How can a small helical protein grip a surface where a few greasy side chains lie among charged groups, amides and exposed loop backbone? That is the chemical problem at this site on the epoxyqueuosine reductase QueH from Alphaproteobacteria.

Target sequence: MNQNDKIVLMSCCAPCSCGAISQLKEQGVDFIVLFYNPNIFPETEYQKRLNEQIKYCKNLDVKYYVGDYNHNEWLKCVNGLESEPERGKRCMECFKMRFVWGARWAQNNGYNKIMSVFGVSKHKNQNQVDVAAIDLGLKYIPFKWDEQKRKKINQESDFYRQNYCGCEFSQKIN

Starting minibinder: MSIYERIDRVIDRAIERAEREGAEDIELSPIERAALLYAEDLIEEEHGDYARMIGRSPRRRRLIRALAARARALQ

This is the structural model for those sequences.
């Protein structure tokens, strides 16, 4: 990381982001956690994940910003893709929407690079996340975080246990 | 331009470089590696118009697989 870097770290939840946040803080990186996840549904699930993210950031004295919860705009974005499998076209549009919003926010607020933890879940394809960041107009850093640190923090924390990726179309009978 | 068309362009440029420089000798950026690995996933699943576009010929599919192997070696 360069001394002049100001980084937006896009986060979906504390369990996924805790390792990356801890690493960046230990490295003295100038960063902010950006929570923009209009995909999460229902709103009660969104509030649980948001509240936990805020608590983790506050406990570590880490800056954060909360984007608008515009689930209806997300529904328009993925209209016609409801039946797509996980890691398919719906997930691509979902990542793209969040990255585009985050990149624009970053530029408007003086941040010059963007990273995410969207690929941390074993249910996601990290290559798909990375390609969703093509041509954002902002430098994307495909951050490789310390998985052992993330696991240790999760073991020592009483984080809310999530059981689906967050959107209402991600749950399939099997 | 769709994200899949952007991926296809990244693949085109990687193929051109591999033909000039040798597939085992080219360097691939993290984004190029991700695009090649994701393209391999798409063509192996054989789902949808984008998989057919990206893997539109046997030669192109073989080159994508070779470059994906290069991408894995660089990681």
């Amino acid at each position: 990381m360069n001394q002049n870097d100001k980084i937006v770290l896009m986060s979906c939840c504390a369990p996924c982001s805790c390792g990356a946040i801890s690493q960046l803080k230990e490295q003295g990186v100038d960063f902010i956690v950006l929570f923009y996840n209009p995909n999460i549904f229902p709103e009660t699930e969104y509030q649980k994940r948001l509240n936990e993210q805020i608590k983790y950031c506050k406990n570590l004295d880490v800056k954060y910003y909360v984007g608008d919860y515009n689930h209806n705009e997300w529904l328009k974005c993925v209209n016609g893709l409801e039946s797509e499998p996980e890691r398919g076209k719906r997930c691509m549009e979902c990542f793209k929407m969040r990255f585009v919003w985050g990149a624009r926010w970053a530029q408007n607020n003086g941040y010059n690079k963007i990273m995410s933890v969207f690929g941390v879940s074993k249910h996601k394809n990290q290559n798909q996340v990375d390609v969703a960041a093509i041509d954002l107009g902002l430098k994307y850093i495909p951050f490789k975080w310390d998985e052992q640190k993330r696991k240790k923090i999760n073991q020592e924390s009483d984080f809310y246990r999530q059981n689906y990726c967050g959107c209402e179309f991600s749950q399939k009978i099997n | 331009m769709s994200i899949y068309e952007r991926i296809d362009r990244v693949i085109d440029r990687a193929i051109e470089r591999a033909e000039r420089e040798g597939a085992e000798d080219i360097e691939l950026s993290p984004i190029e590696r991700a695009a090649l690995l994701y393209a391999e996933d798409l063509i192996e699943e054989e789902h949808g118009d984008y998989a057919r576009m990206i893997g539109r010929s046997p030669r192109r599919r073989r080159l994508i697989r070779a470059l994906a192997a290069r991408a894995r070696a660089l990681q």

All structures are computed, and calculation, not experiment, decides whether a mutation strengthens binding, weakens it or leaves it alone. Each design modifies the incumbent, the best design so far. Residues named here with numbers up to 75 are the binder's, and higher numbers are the target's.

Problem 1. Binder Ile3 rests against target Met92, Val131 and Ile134, and binder Tyr50 against Lys89. What follows from phenylalanine in place of Ile3 and aspartate in place of Tyr50?

Solution. Predicted binding is weaker, and neither mutation is kept. Phe3 reaches Lys96 and Ala132 but leaves Ile134, while Asp50 forms a salt bridge with Lys89. Binder Tyr4 loses Met92 and Tyr38 loses its hydrogen bond to Gln128, so the new contacts may come at their neighbours' expense.

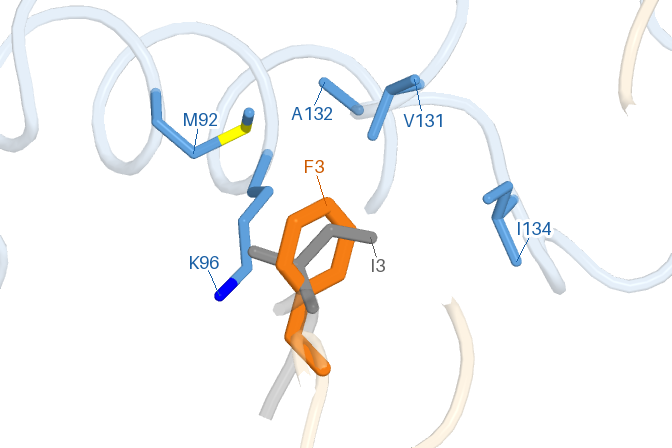
Phenylalanine (orange) in place of Ile3 (gray), with target Met92, Lys96, Val131, Ala132 and Ile134 in blue. Here and below, any dashes link polar atoms that lie close in one sampled model; the discussion ignores those that don't recur across predictions.

Problem 2. Asp41, on the binder's second helix, hydrogen-bonds to target Asn125. How does phenylalanine in place of Asp41 fare?

Solution. The modelled interaction gets stronger, making this the incumbent. Phe41 lies against Arg87, and binder Tyr38 and His47 gain hydrogen bonds to the backbone of Arg87 and Glu86, respectively. The ring probably uses arginine's broad side chain as a packing surface, settling the binder against this loop.

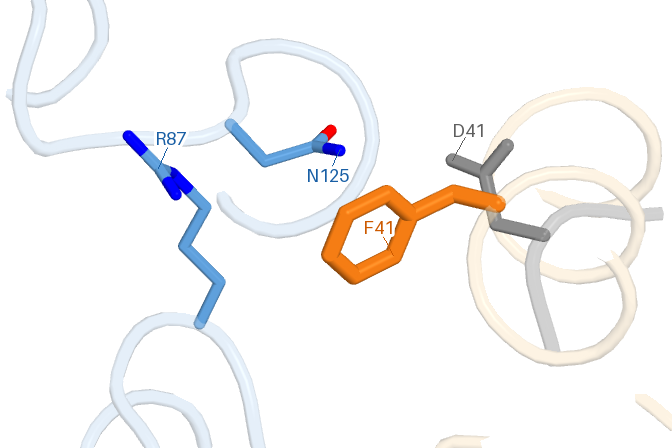
Phenylalanine in place of Asp41, with target Arg87 and Asn125.

Problem 3. Binder Tyr4 touches Lys89 and Met92, Phe41 touches Arg87, and His47 meets Pro85 and the Glu86 backbone. What about phenylalanine in place of Tyr4, tyrosine in place of Phe41 and proline in place of His47?

Solution. A large predicted loss leaves the incumbent standing. Phe4 keeps only Met92, Tyr41 merely grazes Arg87 and Asn125, and Pro47 makes no lasting contact. Tyr38 also loses its backbone bond, suggesting a loosened hold on the target loop, though no single mutation can be blamed.

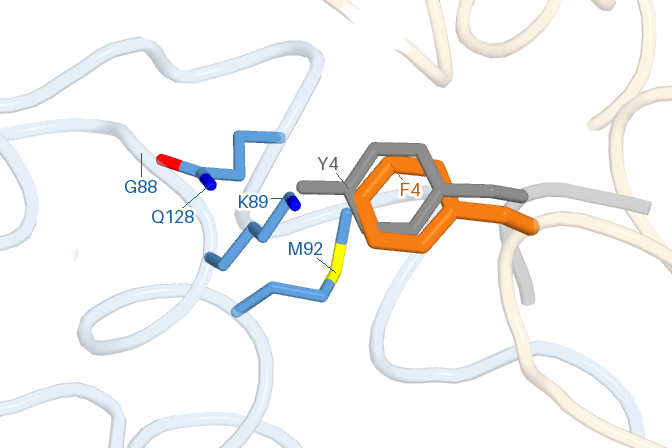
Phenylalanine in place of Tyr4, with target Gly88, Lys89, Met92 and Gln128.

Problem 4. Glu46, in a binder loop, has no persistent target partner. Does glutamine in place of Glu46 matter?

Solution. Predicted binding is essentially unchanged, and the incumbent stays. Gln46 finds no partner either. His47 loses its bond to the Glu86 backbone, which apparently costs little.

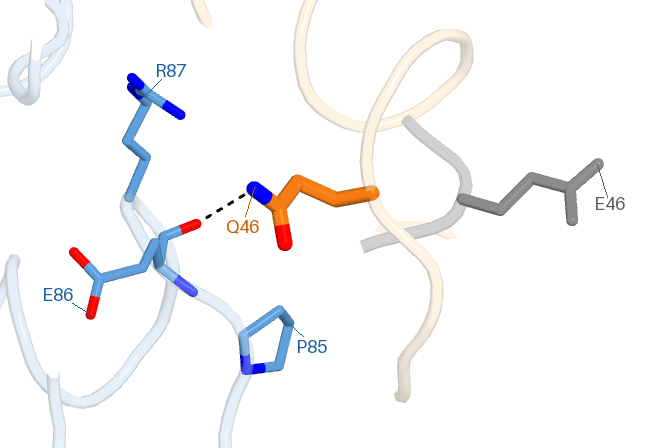
Glutamine in place of Glu46 near target Pro85, Glu86 and Arg87, with the old binder overlaid on the new pose.

Problem 5. Binder Ile7 contacts Val131. Tyr38 nestles among Met92, Asn125, Asn127 and Gln128, hydrogen-bonding to Gln128 and the Arg87 backbone. What happens with arginine in place of Ile7 and methionine in place of Tyr38?

Solution. The pair is expected to hurt badly and is dropped. No reliable binding arrangement emerges. Plausibly, arginine brings charge into a greasy contact while methionine cannot reproduce tyrosine's hydrogen bonds.

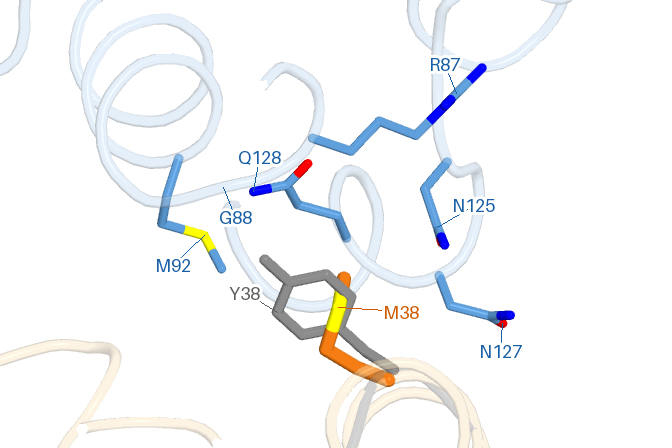
Methionine in place of Tyr38, overlaid on the earlier pose, near target Arg87, Met92 and Gln128.

Problem 6. Binder Arg6 forms a salt bridge with Asp135, Ala34 touches Asn127 and Asp130, and Glu46 remains unpartnered. What comes of phenylalanine in place of Arg6, asparagine in place of Ala34 and glutamine in place of Glu46?

Solution. Together they are predicted to stabilize the complex, and all are carried forward. Phe6 covers Ile134, Asn34 hydrogen-bonds to Asp130, and Gln46 takes over His47's contacts with Pro85 and the Glu86 backbone. Binder Tyr4 gains a hydrogen bond to Glu93. Both nonpolar and polar contacts may contribute, although Gln46 alone makes no evident difference in design 4.

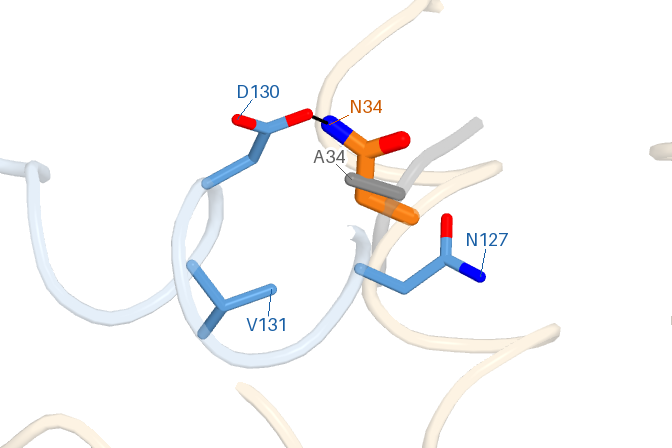
Asparagine in place of Ala34, with target Asn127, Asp130 and Val131.

Problem 7. Phe6, on the binder's first helix, now leans on Ile134. What does glutamate in place of Phe6 do?

Solution. Predicted binding is much weaker, so Phe6 stays. The binder cannot be placed with confidence. Since both arginine and phenylalanine are accommodated here, negative charge is the likely trouble: glutamate suits Ile134 poorly and may repel nearby Asp135.

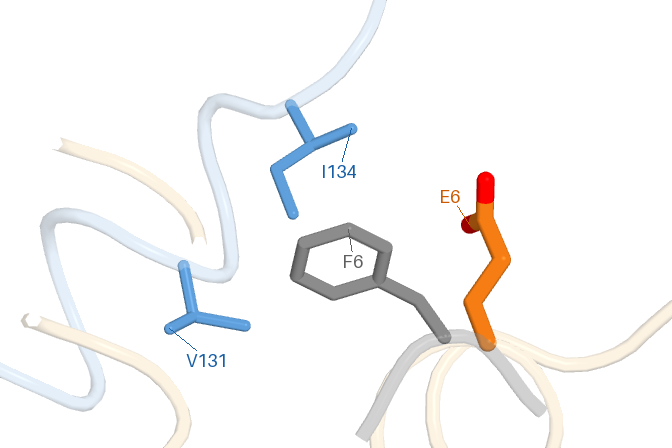
Glutamate in place of Phe6, with target Val131 and Ile134.

Problem 8. Binder Gln46 touches Pro85 and hydrogen-bonds to the Glu86 backbone. How does serine in place of Gln46 compare?

Solution. The modelled interaction holds about level, and the incumbent keeps Gln46. The shorter serine only brushes Pro85 and lacks the hydrogen bond, again suggesting that this bond adds little.

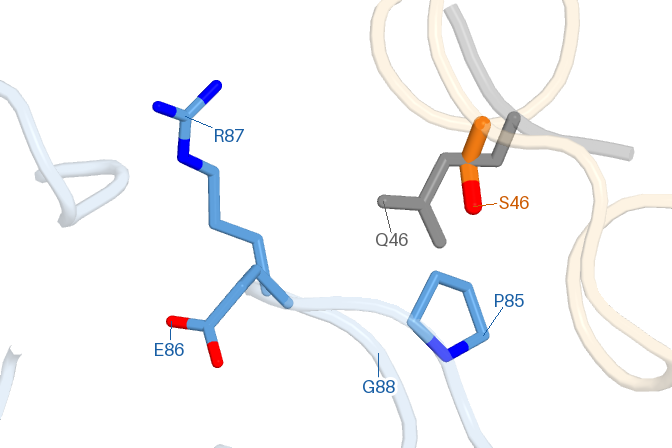
Serine in place of Gln46, with target Pro85, Glu86, Arg87 and Gly88.

Problem 9. Binder Phe6 meets Ile134, Leu42 skims Arg87, and Tyr50 meets Lys89. What results from tyrosine in place of Phe6, valine in place of Leu42 and tryptophan in place of Tyr50?

Solution. The set is predicted to destabilize the complex severely and is discarded. With no dependable pose, contacts cannot explain why. Even chemically conservative mutations can combine poorly.

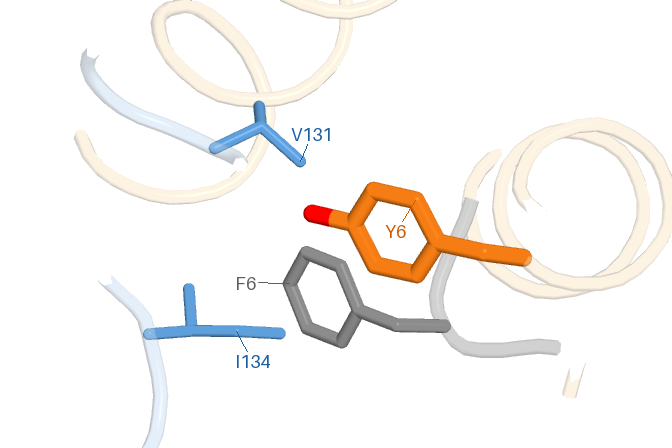
Tyrosine in place of Phe6, overlaid on the earlier pose, with target Val131 and Ile134.

Problem 10. Binder Asn34 bonds to Asp130, Tyr38 bridges Arg87 and Gln128, and Phe41 rests on Arg87. What is the effect of glutamate in place of Asn34 and leucine in place of both Tyr38 and Phe41?

Solution. The modelled interaction gets far weaker, and the incumbent remains. The binder's position becomes uncertain. Removing two rings and setting an acid beside Asp130 could each be costly.

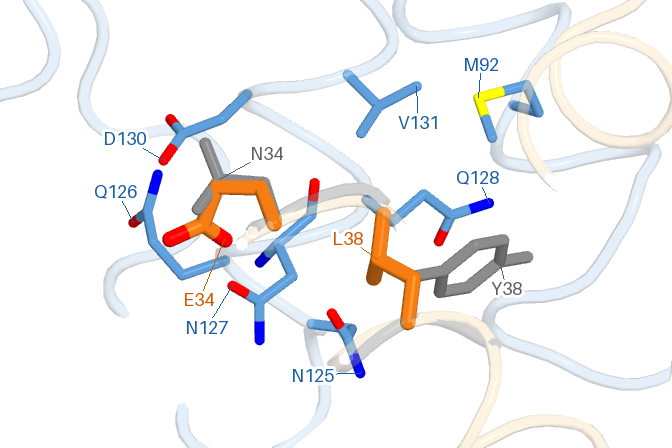
Leucine in place of Tyr38 and glutamate in place of Asn34, overlaid on the earlier pose, near target Met92, Asn127, Gln128 and Asp130.

Problem 11. Binder Tyr38 lies against Met92 and Gln128, and Tyr50 against Lys89. What about threonine in place of Tyr38 with aspartate in place of Tyr50?

Solution. The predicted loss is large, and neither is retained. No trustworthy pose appears. Threonine is probably too short to span tyrosine's partners, though Asp50, also present in design 1, may share responsibility.

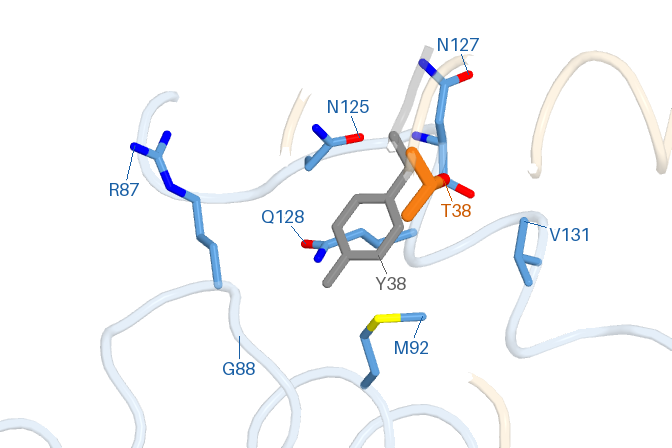
Threonine in place of Tyr38, near target Arg87, Met92 and Gln128.

Problem 12. Ala23, in a binder loop, makes no consistent target contact, and Ala35, on the second helix, just reaches Val131. How do proline in place of Ala23 and valine in place of Ala35 fare?

Solution. They bring a predicted gain and join the incumbent. Val35 and binder Ile3 now both pack against Val131, while Asn34 loses its hydrogen bond to Asp130. Fuller burial of Val131 is a plausible reason, but Pro23, still without a target partner, might help by stiffening its loop.

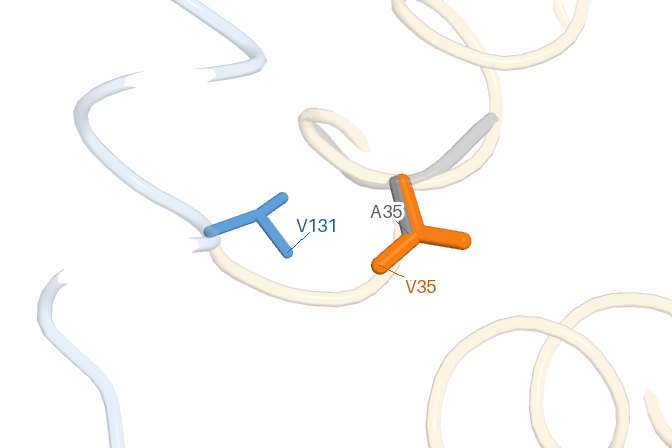
Valine in place of Ala35, with target Val131.

Problem 13. Binder Ile31 touches Val131 and Ile134, and Phe41 touches Arg87. What follows from histidine in place of Ile31 and asparagine in place of Phe41?

Solution. These mutations are expected to hurt and are set aside. His31 keeps only Ile134, and Asn41 trades Arg87 for Asn125. A new hydrogen bond from binder Asn34 to Asn127 seemingly fails to repay the lost packing.

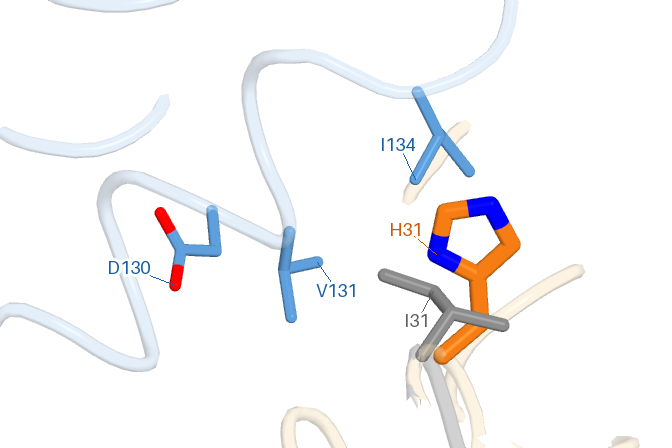
Histidine in place of Ile31, with target Asp130, Val131 and Ile134.

Problem 14. Binder Tyr4 contacts Lys89 and Met92 and bonds to Glu93, Asn34 meets Asn127 and Asp130, and Val35 meets Val131. What happens with arginine in place of Tyr4, methionine in place of Asn34 and isoleucine in place of Val35?

Solution. Predicted binding is far weaker, so the incumbent holds. No convincing arrangement is found. Losing the ring or crowding the second helix's contact face are possible causes that this design cannot separate.

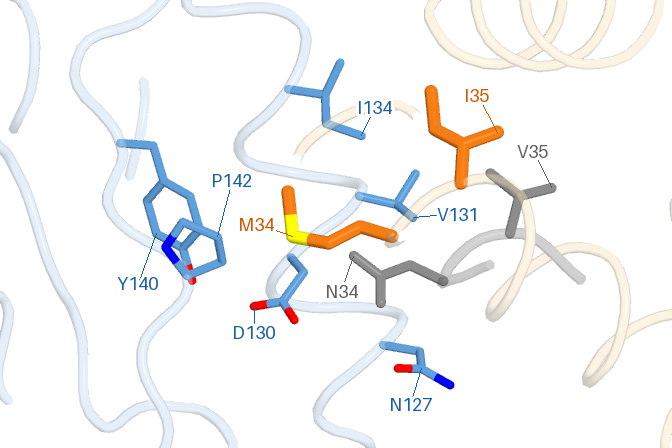
Methionine in place of Asn34 and isoleucine in place of Val35, near target Asn127, Asp130, Val131 and Ile134.

Problem 15. Binder Tyr38 touches Met92, Asn125 and Gln128, with hydrogen bonds to Gln128 and the Arg87 backbone. What does alanine in place of Tyr38 do?

Solution. It is predicted to destabilize the complex greatly and is not kept. Ala38 touches only Asn127, the binder shifts, and its Ile3 and Tyr4 both lose Met92. This lone mutation suggests that tyrosine anchors the wider interface, consistent with the losses in designs carrying methionine, leucine or threonine here.

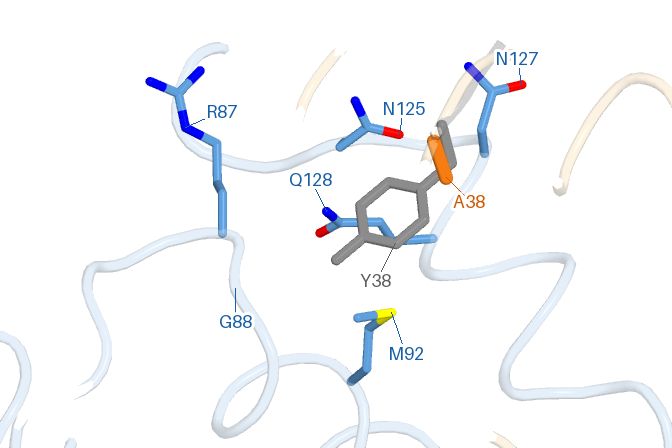
Alanine in place of Tyr38, near target Arg87, Met92, Asn127 and Gln128.

The best overall is design 12, with far stronger predicted binding than the start. It carries Phe6, Pro23, Asn34, Val35, Phe41 and Gln46.

Final sequence: MSIYEFIDRVIDRAIERAEREGPEDIELSPIERNVLLYAEFLIEEQHGDYARMIGRSPRRRRLIRALAARARALQ

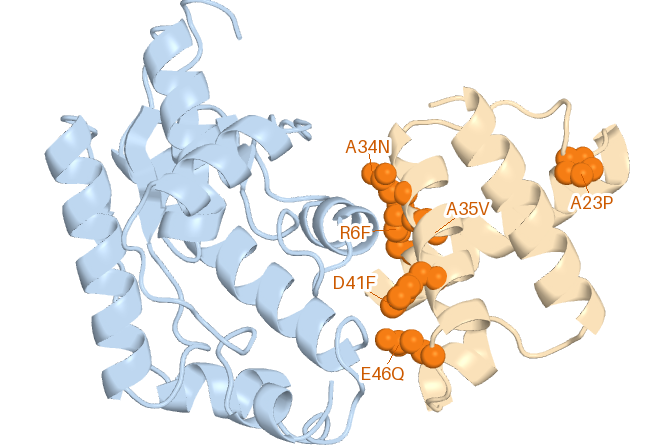
The final complex, with the target pale blue, the binder pale orange and side chains that differ from the start as orange spheres.

The predictions favor a binder with tyrosine at 38, packing against target Met92 and bonding to Gln128 and the Arg87 backbone, and phenylalanine at 41 against Arg87. Around target Val131 and Ile134 they favor nonpolar cover from Ile3, Phe6, Ile7, Ile31 and Val35, although most of that evidence comes from combined mutations. Binder Tyr4 and Tyr50 against Lys89, and Asn34 beside Asp130, complete the preferred surface with the same caveat, while position 46 tolerates several polar side chains. The models argue against removing the ring at 38, putting an acid at 6, or exchanging packing at 41 for a small polar side chain.